Q: How does a nanobody hold on to a surface where greasy side chains lie among acidic ones, which are costly to take out of water? That is the problem on this target, a group-specific protein from the Terrabacteria group.

The target sequence: MVEVCILDWKLTIDKEKTNALYMTHLQAGDPLAYQNFILANEKLDEELLHFSKSLGLNLQQPTLLNAFPVDGQQIMYSGYYTVCGEIVEGEMDAWDVIIGEHCFSLVEEESILALTEPHFHIGFEVVLQWLLPQSLELMKK

The starting nanobody: QLQLVESGGGLVQAGGSMRLSCAASRNIRNIFMGWHRQAPGKQRELVAKILLDSTNYADSVKGRFTISRDNTKNTVYLQMNSLKVEDTAVYYCAAESLLLNKTYWGQGTQVTVSS

Predicted structure:
Amino acid sequence: MVEVCILDWKLTIDKEKTNALYMTHLQAGDPLAYQNFILANEKLDEELLHFSKSLGLNLQQPTLLNAFPVDGQQIMYSGYYTVCGEIVEGEMDAWDVIIGEHCFSLVEEESILALTEPHFHIGFEVVLQWLLPQSLELMKK
Amino acid sequence: QLQLVESGGGLVQAGGSMRLSCAASRNIRNIFMGWHRQAPGKQRELVAKILLDSTNYADSVKGRFTISRDNTKNTVYLQMNSLKVEDTAVYYCAAESLLLNKTYWGQGTQVTVSS
Repeated sequence: MVEVCILDWKLTIDKEKTNALYMTHLQAGDPLAYQNFILANEKLDEELLHFSKSLGLNLQQPTLLNAFPVDGQQIMYSGYYTVCGEIVEGEMDAWDVIIGEHCFSLVEEESILALTEPHFHIGFEVVLQWLLPQSLELMKK
Repeated sequence: QLQLVESGGGLVQAGGSMRLSCAASRNIRNIFMGWHRQAPGKQRELVAKILLDSTNYADSVKGRFTISRDNTKNTVYLQMNSLKVEDTAVYYCAAESLLLNKTYWGQGTQVTVSS
């Protein structure tokens, strides 16, 4: 367990347990949307990389991933990552942690994981380019 | 807690114009923002919605109303032109969190179009 501070967040995190979630977790949601999410997030800038390492996250493997076509070649993603640990301080639903195109927040969401250990969720919102050769029309639903 | 505050409503003559504003307490860059309206005795209906540069309008307002936003001010606008008496309603700003499956509403602002 380590203490992590991000802006106004004060967290206690088990990085090893958090990282282990992403080794065994199967991605829910539309496979095509997930394929594009991985491709569009292939290269992280330094700030996102630091954010993910500080939390023990793999940003390409969210616990929940929702995808919504926007217009043309853009797709909006929202979802959350699960972190093993506890929130010591931080405003819920503030959405004021902005890193590049990503917007993050502490969120009060019921986990879709059957975890017994202390954990919390970090929500995200990001609009990314649609990079796959398939048409966004296939993402209707 | 996301808060939305509308302004700009009032009384206007038919054929006139009016601009509504909605200030948000959080970053609105990556969420759906919209305007709804509720006339007396009617159900609330969608007027316009926006995400990034993508906009959608109700058929009854296409060509007359324009939704826009300013992310630096966390503000959404509704420009209403060629107003008709049937546009009389309380107009509500809405923000939709798809992650939380929750819609946040402003307090509403009255728009009254007189003949």

A: The site is built largely from strands, with loops alongside. Target F68, V70, M76, W95 and V127 offer nonpolar surface, while D93, E101 and E125 bring negative charge. Numbering runs sequentially along each chain and follows no antibody scheme. The structures, and whether each edit helps or harms binding, are computed predictions that no measurement has confirmed.

Q: The first candidate is L51Y in CDR2, where the leucine rests against target V70 and M76. What happens?

A: Predicted binding is reduced, and the candidate cannot be placed reliably on the target, so there are no new contacts to read. Tyrosine may be too bulky or too polar for this spot. The starting design stays.

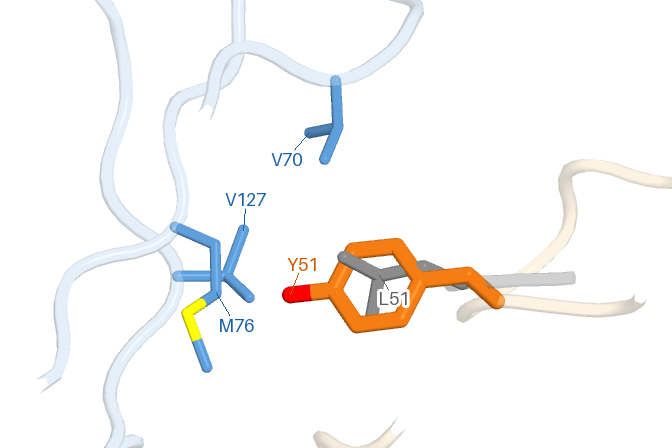
Binder edit L51Y beside target V70, M76 and V127, with the old side chain gray, the new one orange and target residues blue. In every panel, a dashed line is a polar contact in that particular model; the text goes by what most predictions agree on, which may be fewer bonds.

Q: What about L98F with L100Y in CDR3? Binder L98 lies against target F68 and M76, while L100 only grazes target E109.

A: The modelled interface improves, and both edits are carried forward. F98 keeps the same partners. Y100 hydrogen-bonds to target D93 and lies against D93, V107 and E109. Tyrosine seems suited to this mixed patch, offering a ring to the valine and a hydroxyl to the acid, though this candidate cannot divide the credit between its edits.

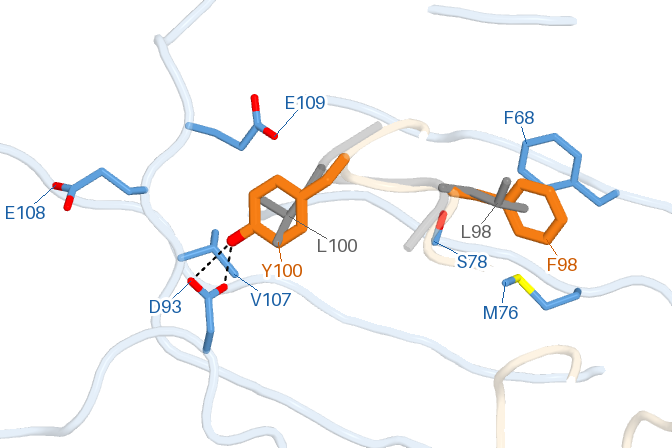
Binder edits L98F and L100Y with target F68, M76, D93, V107 and E109.

Q: In CDR1, R26 leans on target W95 and forms a salt bridge with E125. How does R26Y fare?

A: It is expected to be a much weaker binder than the best design so far, and no dependable bound arrangement emerges. A tyrosine could in principle lie against tryptophan, but it has no positive charge for the glutamate, which may be the cost. R26 stays.

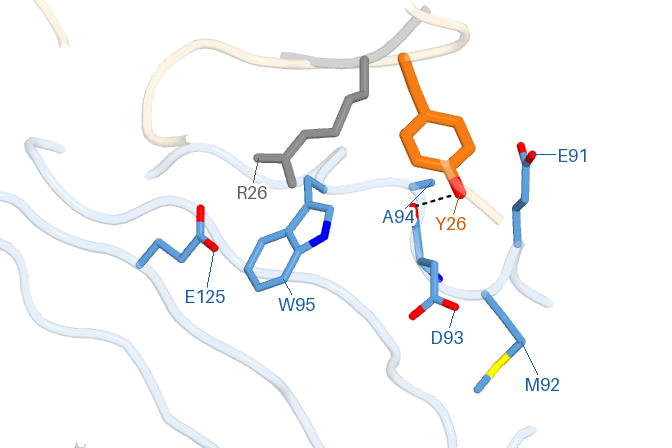
Binder edit R26Y near target E91, W95 and E125.

Q: Binder R29, in the same loop, has a salt bridge to target E101 and touches C103. What does R29K do?

A: Predicted binding is improved, so K29 joins the best design so far. Lysine keeps the salt bridge and the C103 contact, and also nestles against E101. Its slimmer end may fit more closely while supplying the same charge.

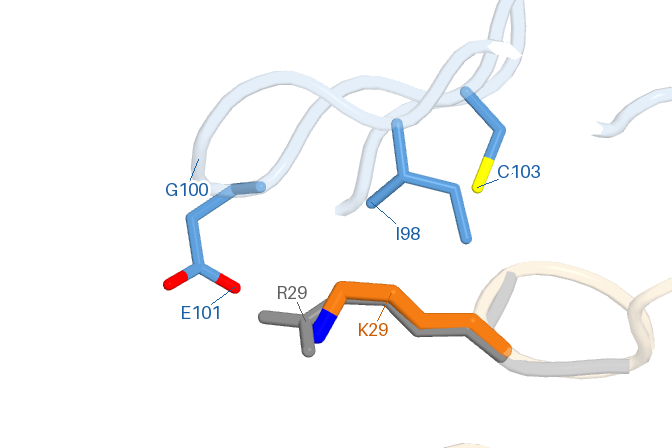
Binder edit R29K with target I98, G100, E101 and C103.

Q: Take N27M with L52Y. N27 in CDR1 touches target W95 and I98, and L52 in CDR2 touches target V127.

A: The modelled interface deteriorates sharply, and neither edit is kept. M27 retains I98 but trades W95 for target C103. Y52 stays on V127 and adds a hydrogen bond to target E101. Meanwhile, binder K29 loses its close fit against E101 and C103, and binder N30 loses target V126. The new contacts may come at the price of unsettling CDR1, but either edit could be responsible.

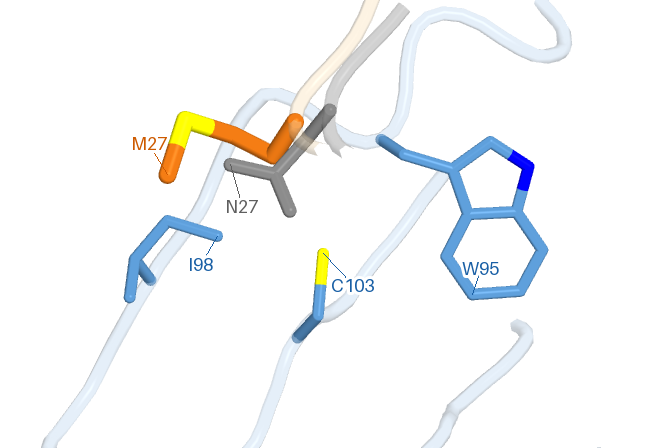
Binder edit N27M with target W95, I98 and C103.

Q: And N27F with L51I? N27 again starts on target W95 and I98, and L51 now sits against target V70, M76 and V127.

A: Predicted binding is greatly reduced, so both are dropped. F27 also swaps W95 for C103, and I51 no longer reaches V127. Binder N30 picks up V127 and binder F32 picks up M76, but N30 loses its hydrogen bond to the backbone of target E125, and K29 again loosens against E101 and C103. A large nonpolar residue at binder position 27 may crowd its neighbors, though neither candidate tests that alone.

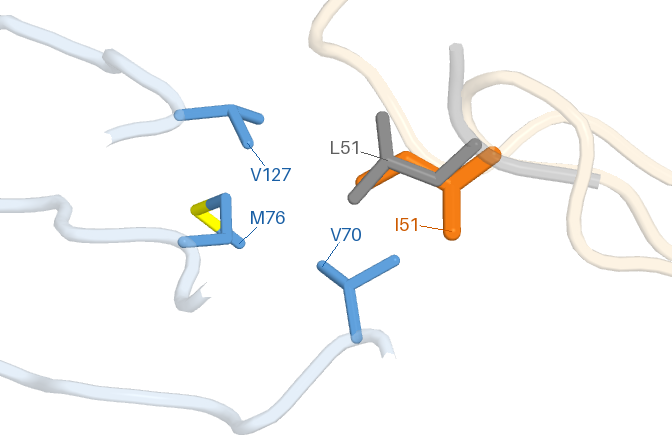
Binder edit L51I with target V70, M76 and V127.

Q: In the best design so far, Y100 hydrogen-bonds to target D93 and rests on D93 and V107. What comes of Y100I?

A: This candidate is expected to bind much more weakly. I100 merely brushes target E109. Over in CDR1, K29 gains a hydrogen bond to the backbone of target G100, but both K29 and N30 lose packing. Isoleucine probably lacks the reach for this patch, and its side chain cannot hydrogen-bond. Y100 stays.

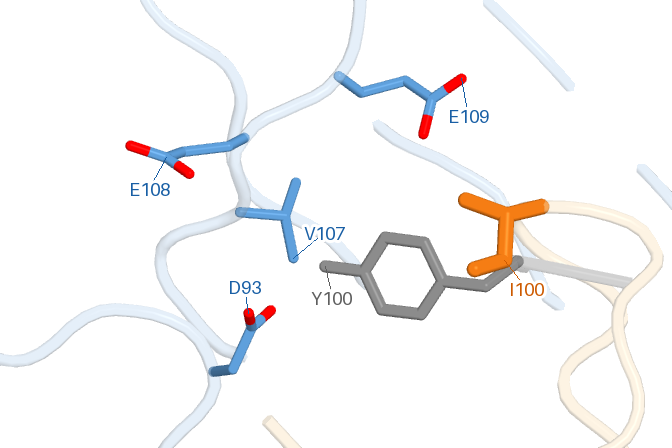
Binder edit Y100I with target D93, V107 and E109.

Q: What if the same tyrosine, with its hold on target D93 and V107, becomes asparagine in Y100N?

A: Predicted binding falls steeply, and the edit is set aside. N100 finds no lasting partner. The backbone of binder F98 gains a hydrogen bond to target N66, but binder L99 loses target W95 and binder N30 loses target V126. Asparagine can donate hydrogen bonds, yet it seems too short to deliver one to D93.

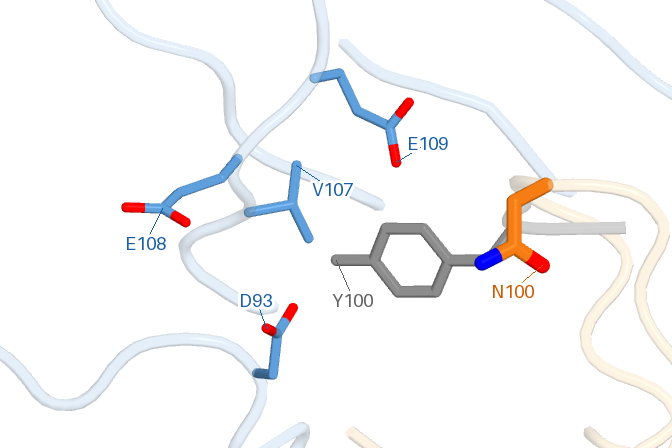
Binder edit Y100N with target D93, V107 and E109.

Q: F98 in CDR3 sits against target F68 and M76. How does F98D compare?

A: The modelled interface deteriorates badly, so F98 remains. D98 makes only glancing contact with target N66, F68, M76 and S78, and binder F32 comes off target V70. A carboxylate likely gains too little from these nonpolar partners to repay shedding its water.

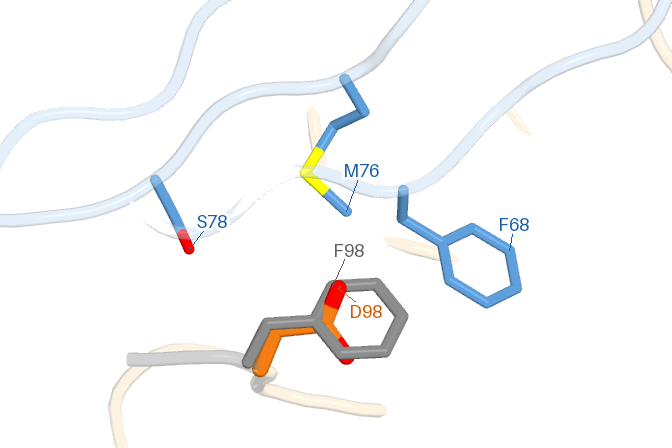
Binder edit F98D with target F68, M76 and S78.

Q: Consider S54L with L99K. S54 in CDR2 just skims target V70 and D71, while L99 in CDR3 lies against target G79, W95 and V107.

A: A far weaker binder is expected, and neither edit goes forward. The prediction settles on no trustworthy placement, so contacts cannot explain the result. Putting a charge into the largely nonpolar seat of L99 is a plausible cause, but S54L may contribute too.

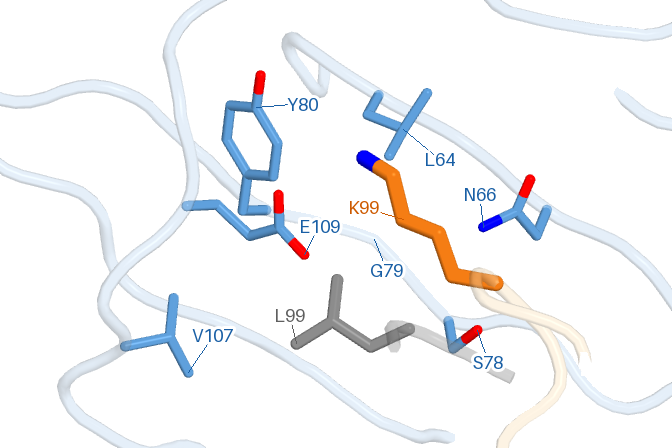
Binder edit L99K, laid onto the earlier design's pose, with target L64, G79, Y80, V107 and E109.

Q: N30 in CDR1 hydrogen-bonds to the backbone of target E101 and E125, and touches E125 and V126. What does N30M give?

A: Predicted binding is strongly reduced, and N30 is retained. M30 touches target E101, E125, V126 and V127, but the backbone hydrogen bonds disappear. Binder K29 also loses its salt bridge and its packing. The asparagine amide probably pins this part of the loop in a way that nonpolar contact cannot replace.

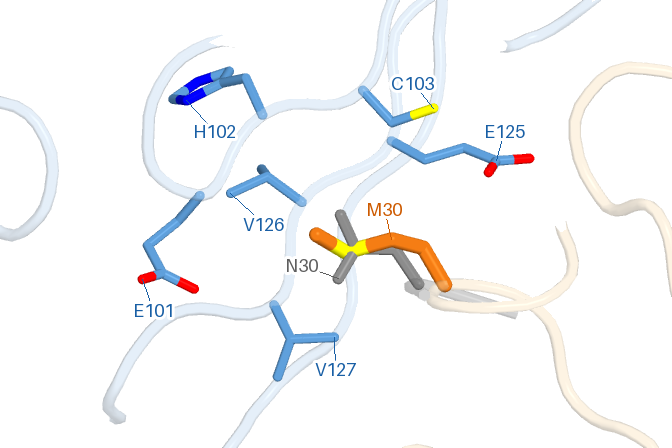
Binder edit N30M with target E101, C103, E125, V126 and V127.

Q: Back in CDR3, what about Y100D, replacing the ring that meets target D93 and V107?

A: The modelled interface is much poorer, and the tyrosine stays. D100 makes no persistent contact. It is short, and target D93 and E109 may repel it. Of the residues tried here, only tyrosine engages D93, which suggests that length, ring surface and a hydrogen-bond donor work together.

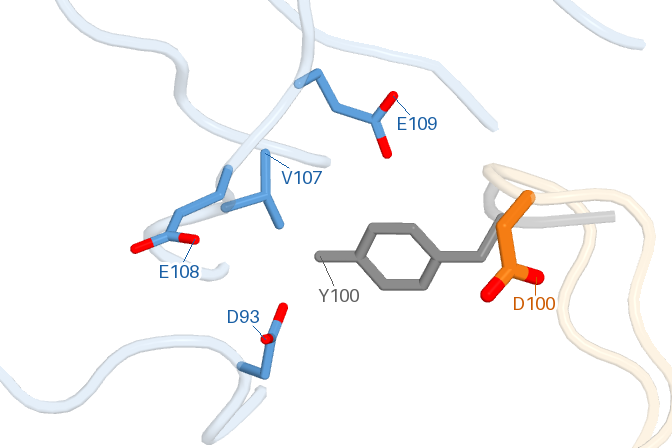
Binder edit Y100D with target D93, V107, E108 and E109.

Q: And F98V, where the binder's phenylalanine lies on target F68 and M76?

A: Predicted binding is essentially unchanged, so the best design so far keeps F98. V98 holds both partners, adds target N66 and S78, and hydrogen-bonds to N66 through its backbone. Elsewhere, binder K29 gains target I98 and binder N30 loses target V126. Taken with F98D, this suggests that the position needs nonpolar character but can do without a ring.

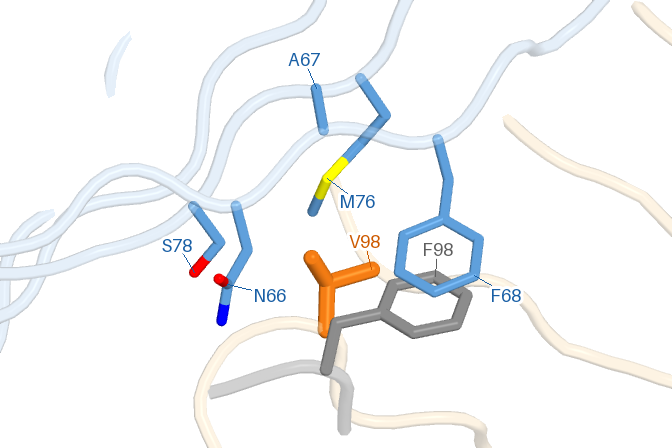
Binder edit F98V with target N66, F68, M76 and S78.

Q: S97 in CDR3 has no consistent contact with the target. What happens with S97R?

A: The candidate is expected to be a stronger binder, and it becomes the best design so far. R97 lies against target W95 and forms a salt bridge with E125, taking over both from binder R26. R26 now pairs with target E91, binder N27 hydrogen-bonds to the backbone of W95, and binder N30 gains target C103. The benefit probably comes from engaging another acid while W95 and E125 remain partnered.

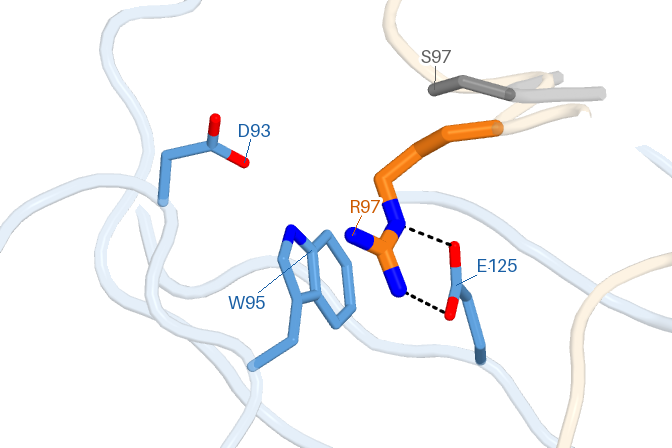
Binder edit S97R with target D93, W95 and E125.

Q: How about N30S with D53T? Binder N30 bonds to the backbone of target E101 and E125 and touches C103, E125, V126 and V127. D53 in CDR2 scarcely reaches target Q74.

A: The modelled interface deteriorates severely, and both edits are discarded. S30 touches only E125 and makes neither backbone bond, while T53 has no stable partner. Binder K29 gains a bond to the backbone of target G100 but loses its packing against E101 and C103. Serine is probably too short to span the two backbone sites. That agrees with N30M, although a cost from D53T cannot be excluded.

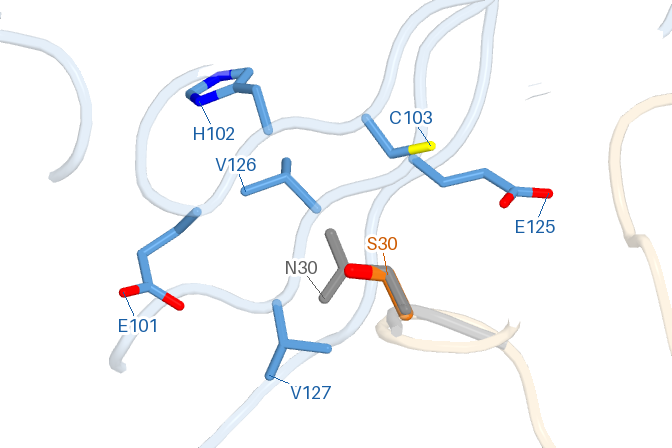
Binder edit N30S with target E101, C103, E125, V126 and V127.

Q: Which design comes out best overall?

A: The one carrying R29K, S97R, L98F and L100Y. Its predicted binding is greatly improved over the start, and its interface is modelled with confidence.

Its sequence: QLQLVESGGGLVQAGGSMRLSCAASRNIKNIFMGWHRQAPGKQRELVAKILLDSTNYADSVKGRFTISRDNTKNTVYLQMNSLKVEDTAVYYCAAERFLYNKTYWGQGTQVTVSS

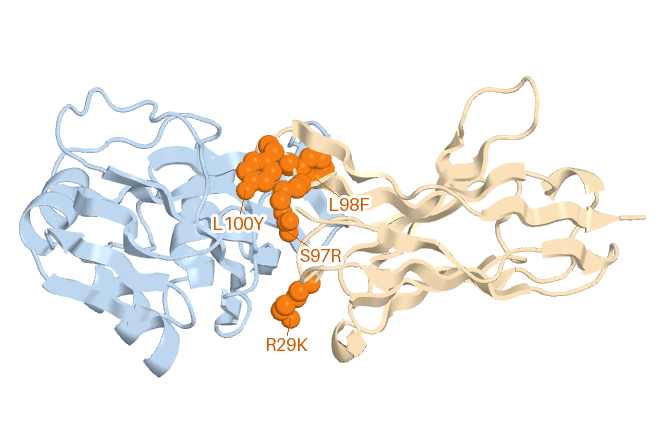
The whole final complex, with the target pale blue, the binder pale orange and the side chains that differ from the start as orange spheres.

Q: So what does this target want from a binder?

A: The predictions favor positive side chains placed where they can reach the target's acids: binder R26 at E91, K29 at E101, and R97 at E125 and against W95. They favor asparagine at binder position 30, bonded to the target backbone, and tyrosine at 100, which in the final design hydrogen-bonds to target D93 and W95 and covers V107.

On the greasy patches they favor nonpolar residues: binder L51 on target V70, M76 and V127, phenylalanine or valine at 98 on target F68 and M76, and L99 on target W95 and V107. The case for keeping binder N27, L52 and L99 is less certain, because each is changed only alongside another edit.

They disfavor aspartate at binder position 98, shorter side chains at 100, tyrosine at 26 or 51, and trading the backbone hydrogen bonds of N30 for nonpolar bulk.